# Designing a minibinder for a cupin domain protein

The target is a cupin domain-containing protein from a Candidatus Saccharibacteria bacterium. Its binding site is a largely hydrophobic set of strands, bordered by charged residues, loops and a short helix.

Target sequence: MFEARDGYERSVLLTENDFKSDTKLQLMRLAPGQSIKPHHHNTRTECFRIVSAEGQIKINGDVVAQTENDVVLCEPGDVHEFINTSTKEALTVLVVLTNDPGNQDMIWEQ

Starting binder, 80 residues: NRREKWQKIGFEPKFKGPEKLKNILKEMFPDYADLIEEYVDLLLPEDVSFEQMLDFMDFIAYMMNDDKEKVLEVIERRKQ

The two are predicted to dock like this:
Amino acid sequence: MFEARDGYERSVLLTENDFKSDTKLQLMRLAPGQSIKPHHHNTRTECFRIVSAEGQIKINGDVVAQTENDVVLCEPGDVHEFINTSTKEALTVLVVLTNDPGNQDMIWEQ
Amino acid sequence: NRREKWQKIGFEPKFKGPEKLKNILKEMFPDYADLIEEYVDLLLPEDVSFEQMLDFMDFIAYMMNDDKEKVLEVIERRKQ
């Protein structure tokens, strides 16, 4: 079930309580024309897989994924950004996170 | 290549309990209940390799897109 967040929707599938390791599995969904601003993490590692529609995942200013089935590894320190370039469809991204100490590890580049 | 980096650092999530995972997935994808049982019981070990996590992400994505042919393809690939 998707829940609203600031500028996107999230569905948490599995948490660290479901793994023996510090790992989470979740879905992220951006409505048409939405984006998530550039940010990085000091500790968290993330792996993104675009599930549906087209959009952009940028790492350190470079577009590294644009279509379905693209997979991106985002290491600590990587500045990343999500842009739903569709005017009609949601951009859905499957996310595996590890070593996530919580919301304080969201460092915005504004 | 970023995929090679992940493999080299040995990031491998470990599941605590397959029954909870099956229940979550069956609630989301009730039409895939039998295939979810098969995947989780036979194809998703407790110690998940990088390649196994990628295949698992494919499995979820294909169910989300209701692409049964591709769901069956990822299951068959894992049986190899």
């Amino acid at each position: 079930m998707f829940e609203a967040r600031d500028g996107y929707e999230r569905s948490v599938l599995l948490t660290e309580n479901d793994f023996k390791s510090d790992t989470k599995l979740q879905l992220m969904r951006l409505a048409p024309g939405q984006s998530i601003k550039p940010h990085h993490h000091n500790t968290r590692t993330e792996c993104f897989r675009i599930v549906s529609a087209e959009g952009q995942i940028k790492i350190n200013g470079d577009v590294v994924a644009q279509t379905e089935n693209d997979v991106v590894l985002c290491e600590p320190g990587d500045v990343h950004e999500f842009i739903n370039t569709s005017t009609k469809e949601a951009l859905t991204v499957l996310v595996v996170l590890t070593n996530d100490p919580g919301n304080q590890d969201m460092i915005w580049e504004q | 290549n970023r995929r090679e980096k992940w493999q080299k650092i040995g990031f491998e999530p470990k599941f605590k309990g397959p029954e909870k995972l099956k229940n979550i997935l069956k609630e989301m994808f009730p039409d895939y209940a039998d295939l979810i049982e098969e995947y989780v019981d036979l194809l998703l070990p407790e110690d998940v390799s990088f390649e196994q996590m990628l295949d698992f992400m494919d499995f979820i994505a294909y169910m989300m897109n209701d692409d049964k042919e591709k769901v069956l393809e990822v299951i068959e690939r894992r049986k190899q």

All structures and binding effects here are computed, and only experiments could confirm them. Each step alters the parent sequence, meaning the best design so far. Residues belong to the binder unless marked as the target's.

## Step 1

Problem: Loop residue E12 grazes target S21, and P18 in helix 2 has no lasting contact. Does binding get worse or better with E12->Y and P18->K?

Solution: Much better, by prediction, and both are kept. Neither side chain gains a contact, but I9 now meets target L73 and K16 hydrogen-bonds to the backbone of target N17, suggesting an indirect benefit.

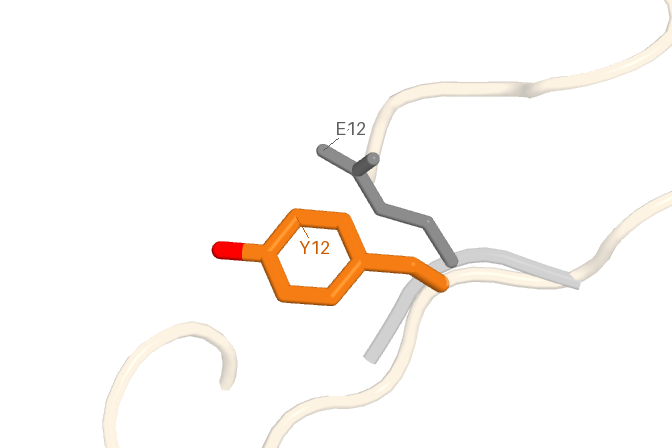
E12->Y, with the old side chain gray and the new one orange; target residues, in close-ups that include them, are blue. In every panel, a dashed line is a polar contact in that particular model; the text goes by what most predictions agree on, which may be fewer bonds.

## Step 2

Problem: Loop residue F11 rests on target V96 and T98, and N65 in helix 4 hydrogen-bonds to the backbone of target V51. Gain, loss or no change from F11->M and N65->S?

Solution: A large predicted loss. M11 keeps both contacts and adds target C47, but S65 loses the hydrogen bond, perhaps because serine is too short. K16 also releases target N17.

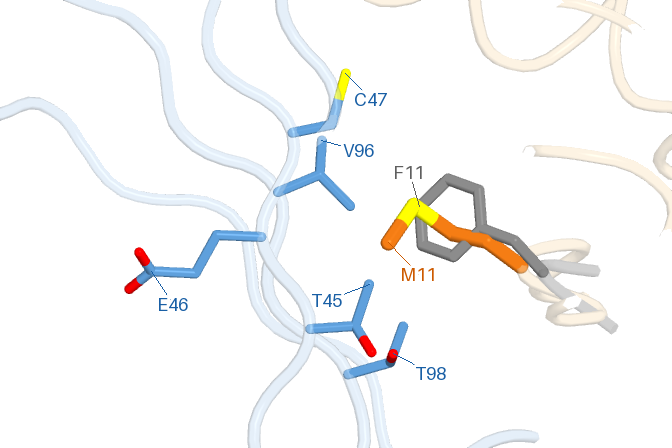
F11->M beside target C47, V96 and T98.

## Step 3

Problem: Loop residue P13 lies against target F19. Say whether P13->I raises binding.

Solution: It does in the prediction, and I13 is kept. It still meets target F19, while the binder shifts, bringing R2 against target L73 and E75, and W6 against target T45. Removing proline may free the loop to settle differently.

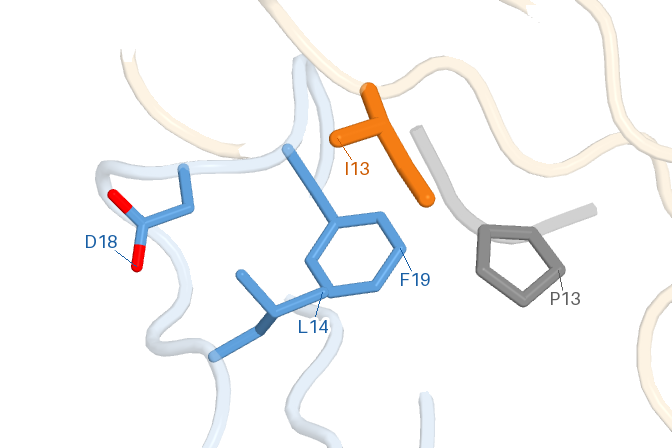
P13->I beside target L14, D18 and F19.

## Step 4

Problem: In helix 4, Y62 brushes target R49 and N69, and M64 contacts target L27, V51 and T92. Is it true that Y62->Q and M64->S would leave binding unaffected?

Solution: No, predicted binding drops sharply, and the binder cannot be placed reliably. Small, polar serine probably leaves a hydrophobic patch uncovered, though Q62 may contribute.

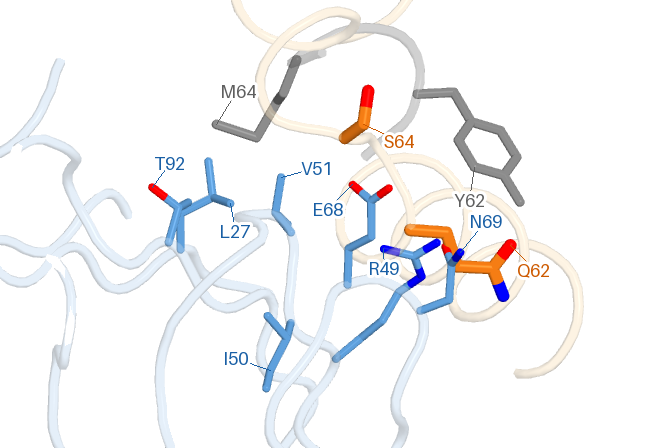
Y62->Q and M64->S near target L27, R49, V51, N69 and T92.

## Step 5

Problem: L21 in helix 2 touches target L14, and N65 hydrogen-bonds to target E68 and the backbone of target V51. Does binding get worse or better with L21->V and N65->L?

Solution: Much worse, the prediction says. V21 still reaches target L14, and L65 leans on target V51. Leucine's side chain cannot form hydrogen bonds, a plausible cost, although the shorter valine could matter too.

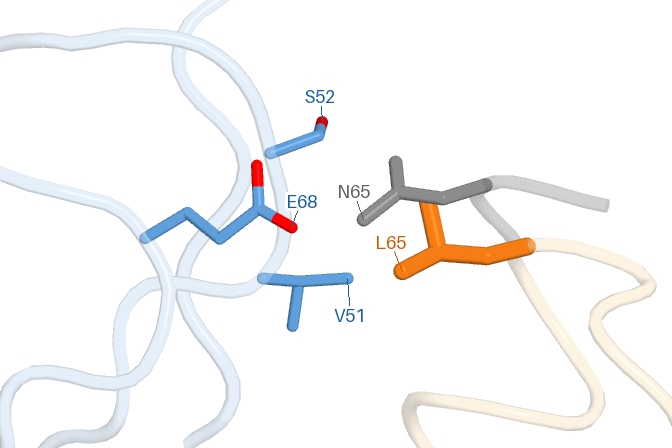
N65->L beside target V51, S52 and E68.

## Step 6

Problem: R2 in helix 1 forms salt bridges with target E75 and D78 and hydrogen-bonds to the backbone of target L73. Gain, loss or no change from R2->N?

Solution: A large computed loss. N2 only skims target V64, V71, V72 and L73. This acidic edge apparently needs arginine's reach and positive charge.

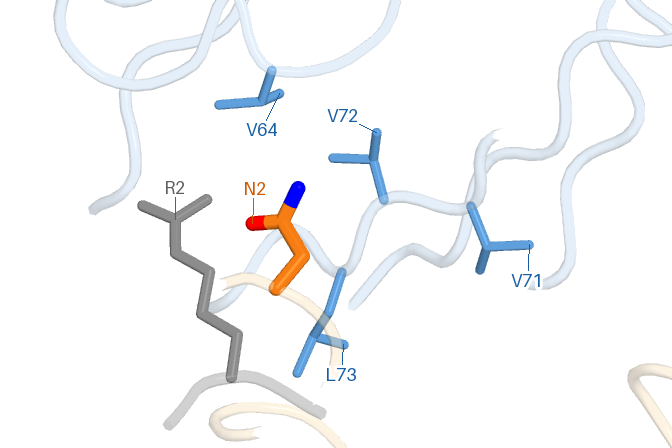
R2->N near target V64, V71, V72 and L73.

## Step 7

Problem: R3 in helix 1 grazes target L73, and F11 nestles against target F19, T23 and V96. Say whether R3->K with F11->L raises binding.

Solution: It doesn't; predicted binding falls steeply, with no dependable bound arrangement. Leucine may fill the hydrophobic space less well than an aromatic ring, but its effect is not isolated.

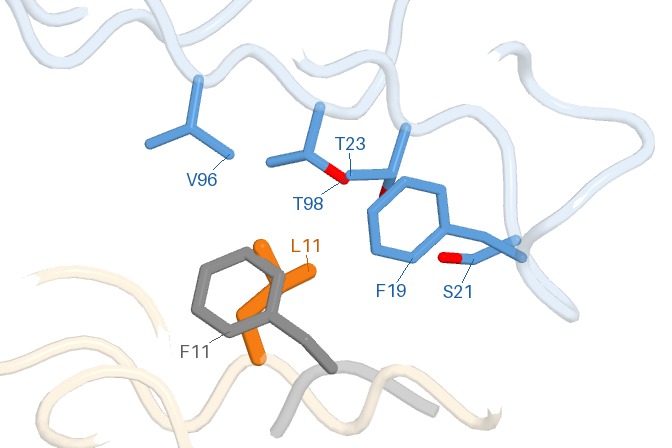
F11->L near target F19, T23 and V96.

## Step 8

Problem: G17 in helix 2 lightly contacts target L14 and D18, as Y62 does target R49 and N69. Would G17->F and Y62->W leave binding unaffected?

Solution: No, modelled binding drops greatly. F17 brushes target N17 and W62 rests on target N69, while K14 loses contacts with target N17 and D18, and L54 leaves target V71. The added bulk may displace neighbours.

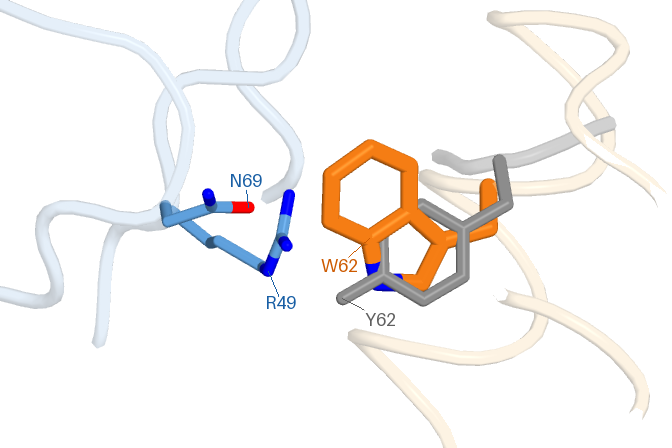
Y62->W beside target R49 and N69.

## Step 9

Problem: K5 in helix 1 forms a salt bridge with target E75, and M57 in helix 4 sits against target R49, L94 and V96. Does binding get worse or better with K5->H and M57->K?

Solution: Much worse, as computed, and the binder's placement becomes uncertain. Lysine would bring positive charge onto hydrophobic residues beside target R49, while histidine probably weakens the salt bridge.

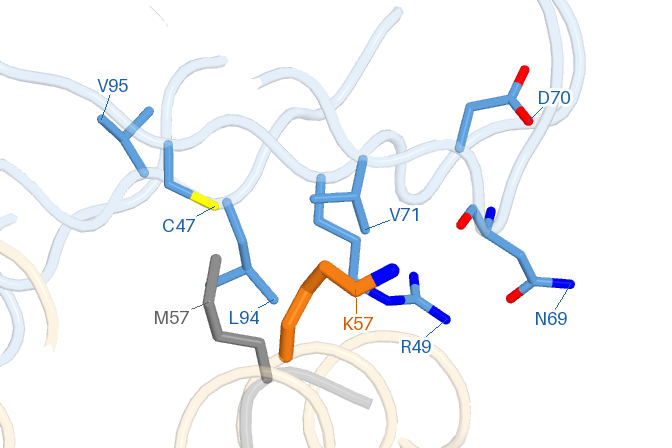
M57->K near target C47, R49 and L94.

## Step 10

Problem: Loop residue I9 skims target T98, and I24 in helix 2 contacts target L13. Gain, loss or no change from I9->N and I24->Y?

Solution: A large predicted loss. Y24 meets target L13 and L14 and hydrogen-bonds to the backbone of target V12 and L13. However, N9 holds no contact, F11 leaves target T23 and Y12 leaves target K20. Loop rearrangement may outweigh the new bonds.

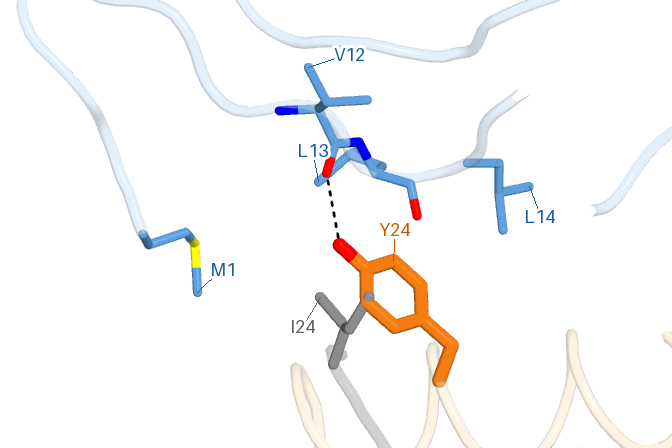
I24->Y beside target V12, L13 and L14.

## Step 11

Problem: I13 touches target F19, K20 in helix 2 forms a salt bridge with target D18, and Y62 grazes target R49 and N69. Say whether I13->T, K20->S and Y62->R together raise binding.

Solution: They don't; they lower it in the prediction. T13 adds hydrogen bonds to target S21 and T23, and R62 pairs with target E68. Yet S20 loses its salt bridge and R62 lies near the like charge of target R49, either of which could offset those gains.

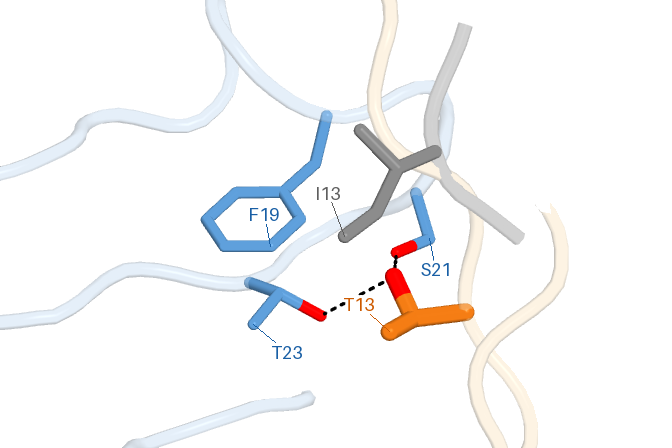
I13->T beside target F19, S21 and T23.

## Step 12

Problem: Binder K20 lies against target D18 and pairs with its charge. Is it true that K20->A would leave binding unaffected?

Solution: No, a steep drop is predicted. A20 has no lasting contact, the binder shifts, and K5 loses its salt bridge with target E75. The lysine at position 20 seems to help hold the whole binder in place.

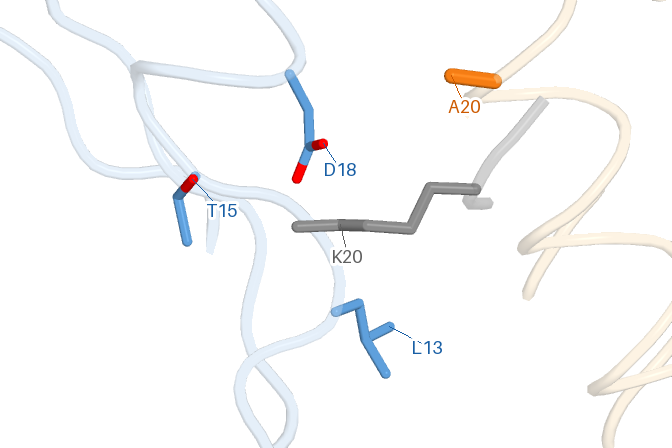
K20->A near target L13, T15 and D18.

## Step 13

Problem: Y12 rests on target K20 and shares a backbone hydrogen bond with it, while M57 contacts target R49, L94 and V96. Does binding get worse or better with Y12->L and M57->H?

Solution: Much worse, by prediction, with no trustworthy placement. Both variants with a polar residue at 57 fare badly, suggesting that flexible, nonpolar methionine suits this spot, though each carries a second substitution.

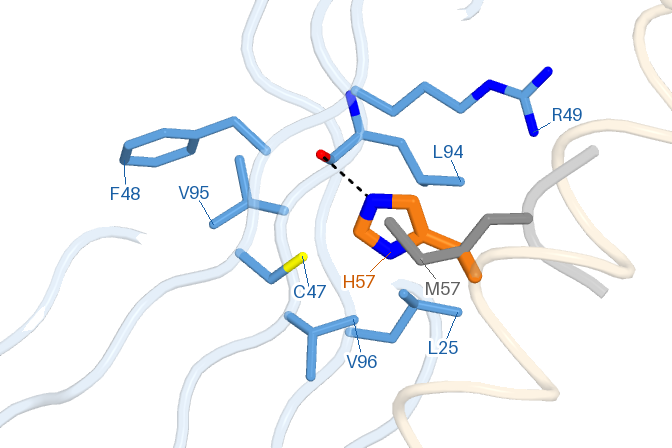
M57->H among target C47, R49, L94 and V96.

## Step 14

Problem: K5 pairs with target E75, and loop residue L44 has no regular target partner. Gain, loss or no change from K5->R and L44->M?

Solution: A predicted gain, and both enter the parent sequence. R5 keeps the salt bridge, M44 remains without a partner, and binder K20 now meets target L14. Arginine may engage the glutamate better, but neither substitution can be credited alone.

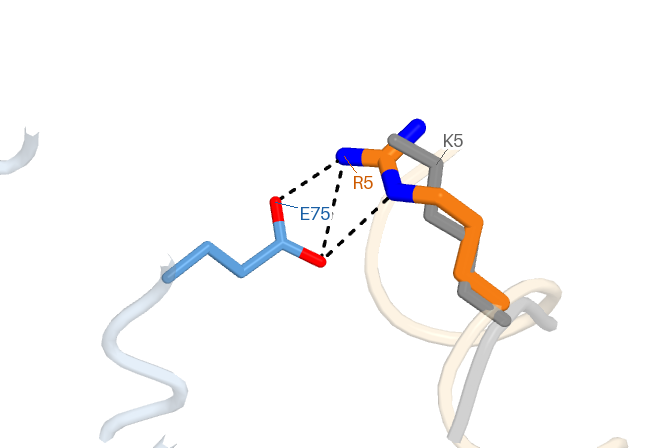
K5->R beside target E75.

## Step 15

Problem: With R5 in place, R2 still engages target L73, E75 and D78. Say whether R2->N raises binding now.

Solution: It doesn't; computed binding again falls sharply. N2 merely brushes target L73, so R5 apparently cannot stand in for R2.

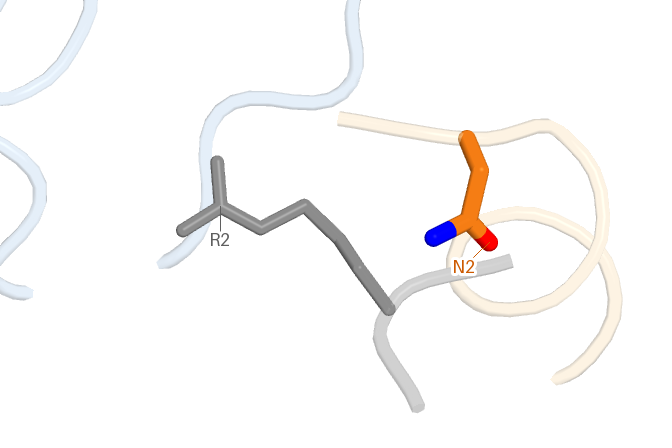
R2->N, with the parent sequence's structure overlaid on the variant.

## Step 16

Problem: Loop residue G10 grazes target S21. In helix 4, Q52 has no lasting contact and F56 skims target L25. Would G10->R, Q52->E and F56->I leave binding unaffected?

Solution: No, binding is predicted to rise, and all three are kept. None of the new residues holds a target contact, and some contacts elsewhere disappear, so the contacts do not explain the gain.

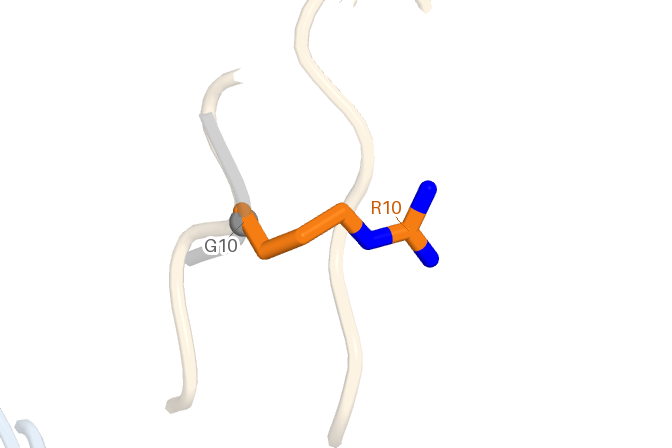
G10->R in the binder's loop.

## Step 17

Problem: D58 in helix 4 forms a salt bridge with target R49. Does binding get worse or better with D58->E?

Solution: Much worse, as modelled, and no reliable complex emerges. The charge is unchanged, so glutamate's extra length probably fits poorly here.

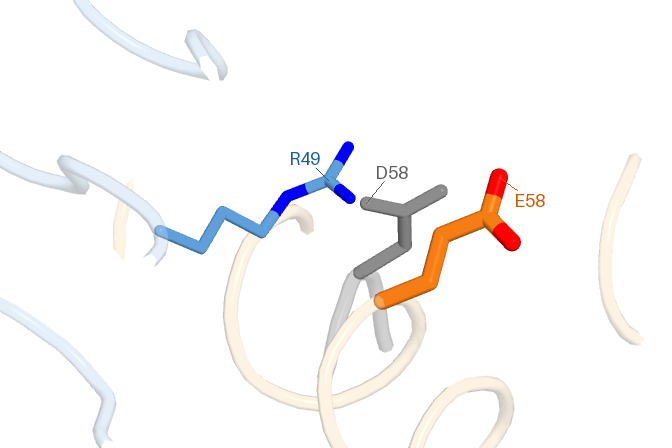
D58->E beside target R49.

## What this target wants from a binder

The best design comes from step 16 and is predicted to bind far better than the start. It carries K5->R, G10->R, E12->Y, P13->I, P18->K, L44->M, Q52->E and F56->I.

Final sequence: NRRERWQKIRFYIKFKGKEKLKNILKEMFPDYADLIEEYVDLLMPEDVSFEEMLDIMDFIAYMMNDDKEKVLEVIERRKQ

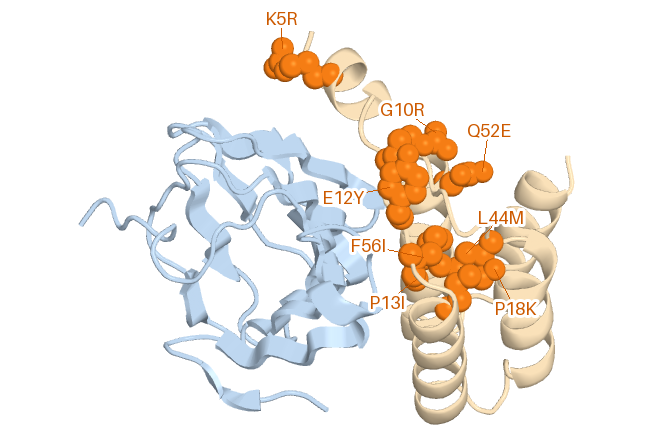
The final complex, with the target pale blue, the binder pale orange and side chains that differ from the start as orange spheres.

The predictions favor a hydrophobic centre. F11 and M57 cover the area around target V96, M64 covers target L27 and V51, and I13, L21 and I24 meet the patch formed by target L13, L14 and F19. Around it, they favor well-placed polar partners: R2 and R5 at the acidic edge formed by target E75 and D78, K20 for target D18, a short acidic D58 for target R49, and N65 for the backbone of target V51.

Single substitutions give the firmest guidance: prefer isoleucine to proline at 13, and avoid asparagine at 2, alanine at 20 and glutamate at 58. Combined substitutions argue more tentatively against polar residues at 57 and 64, losing the ring at 11 or the hydrogen bond at 65, and adding bulk at 17, 24 or 62.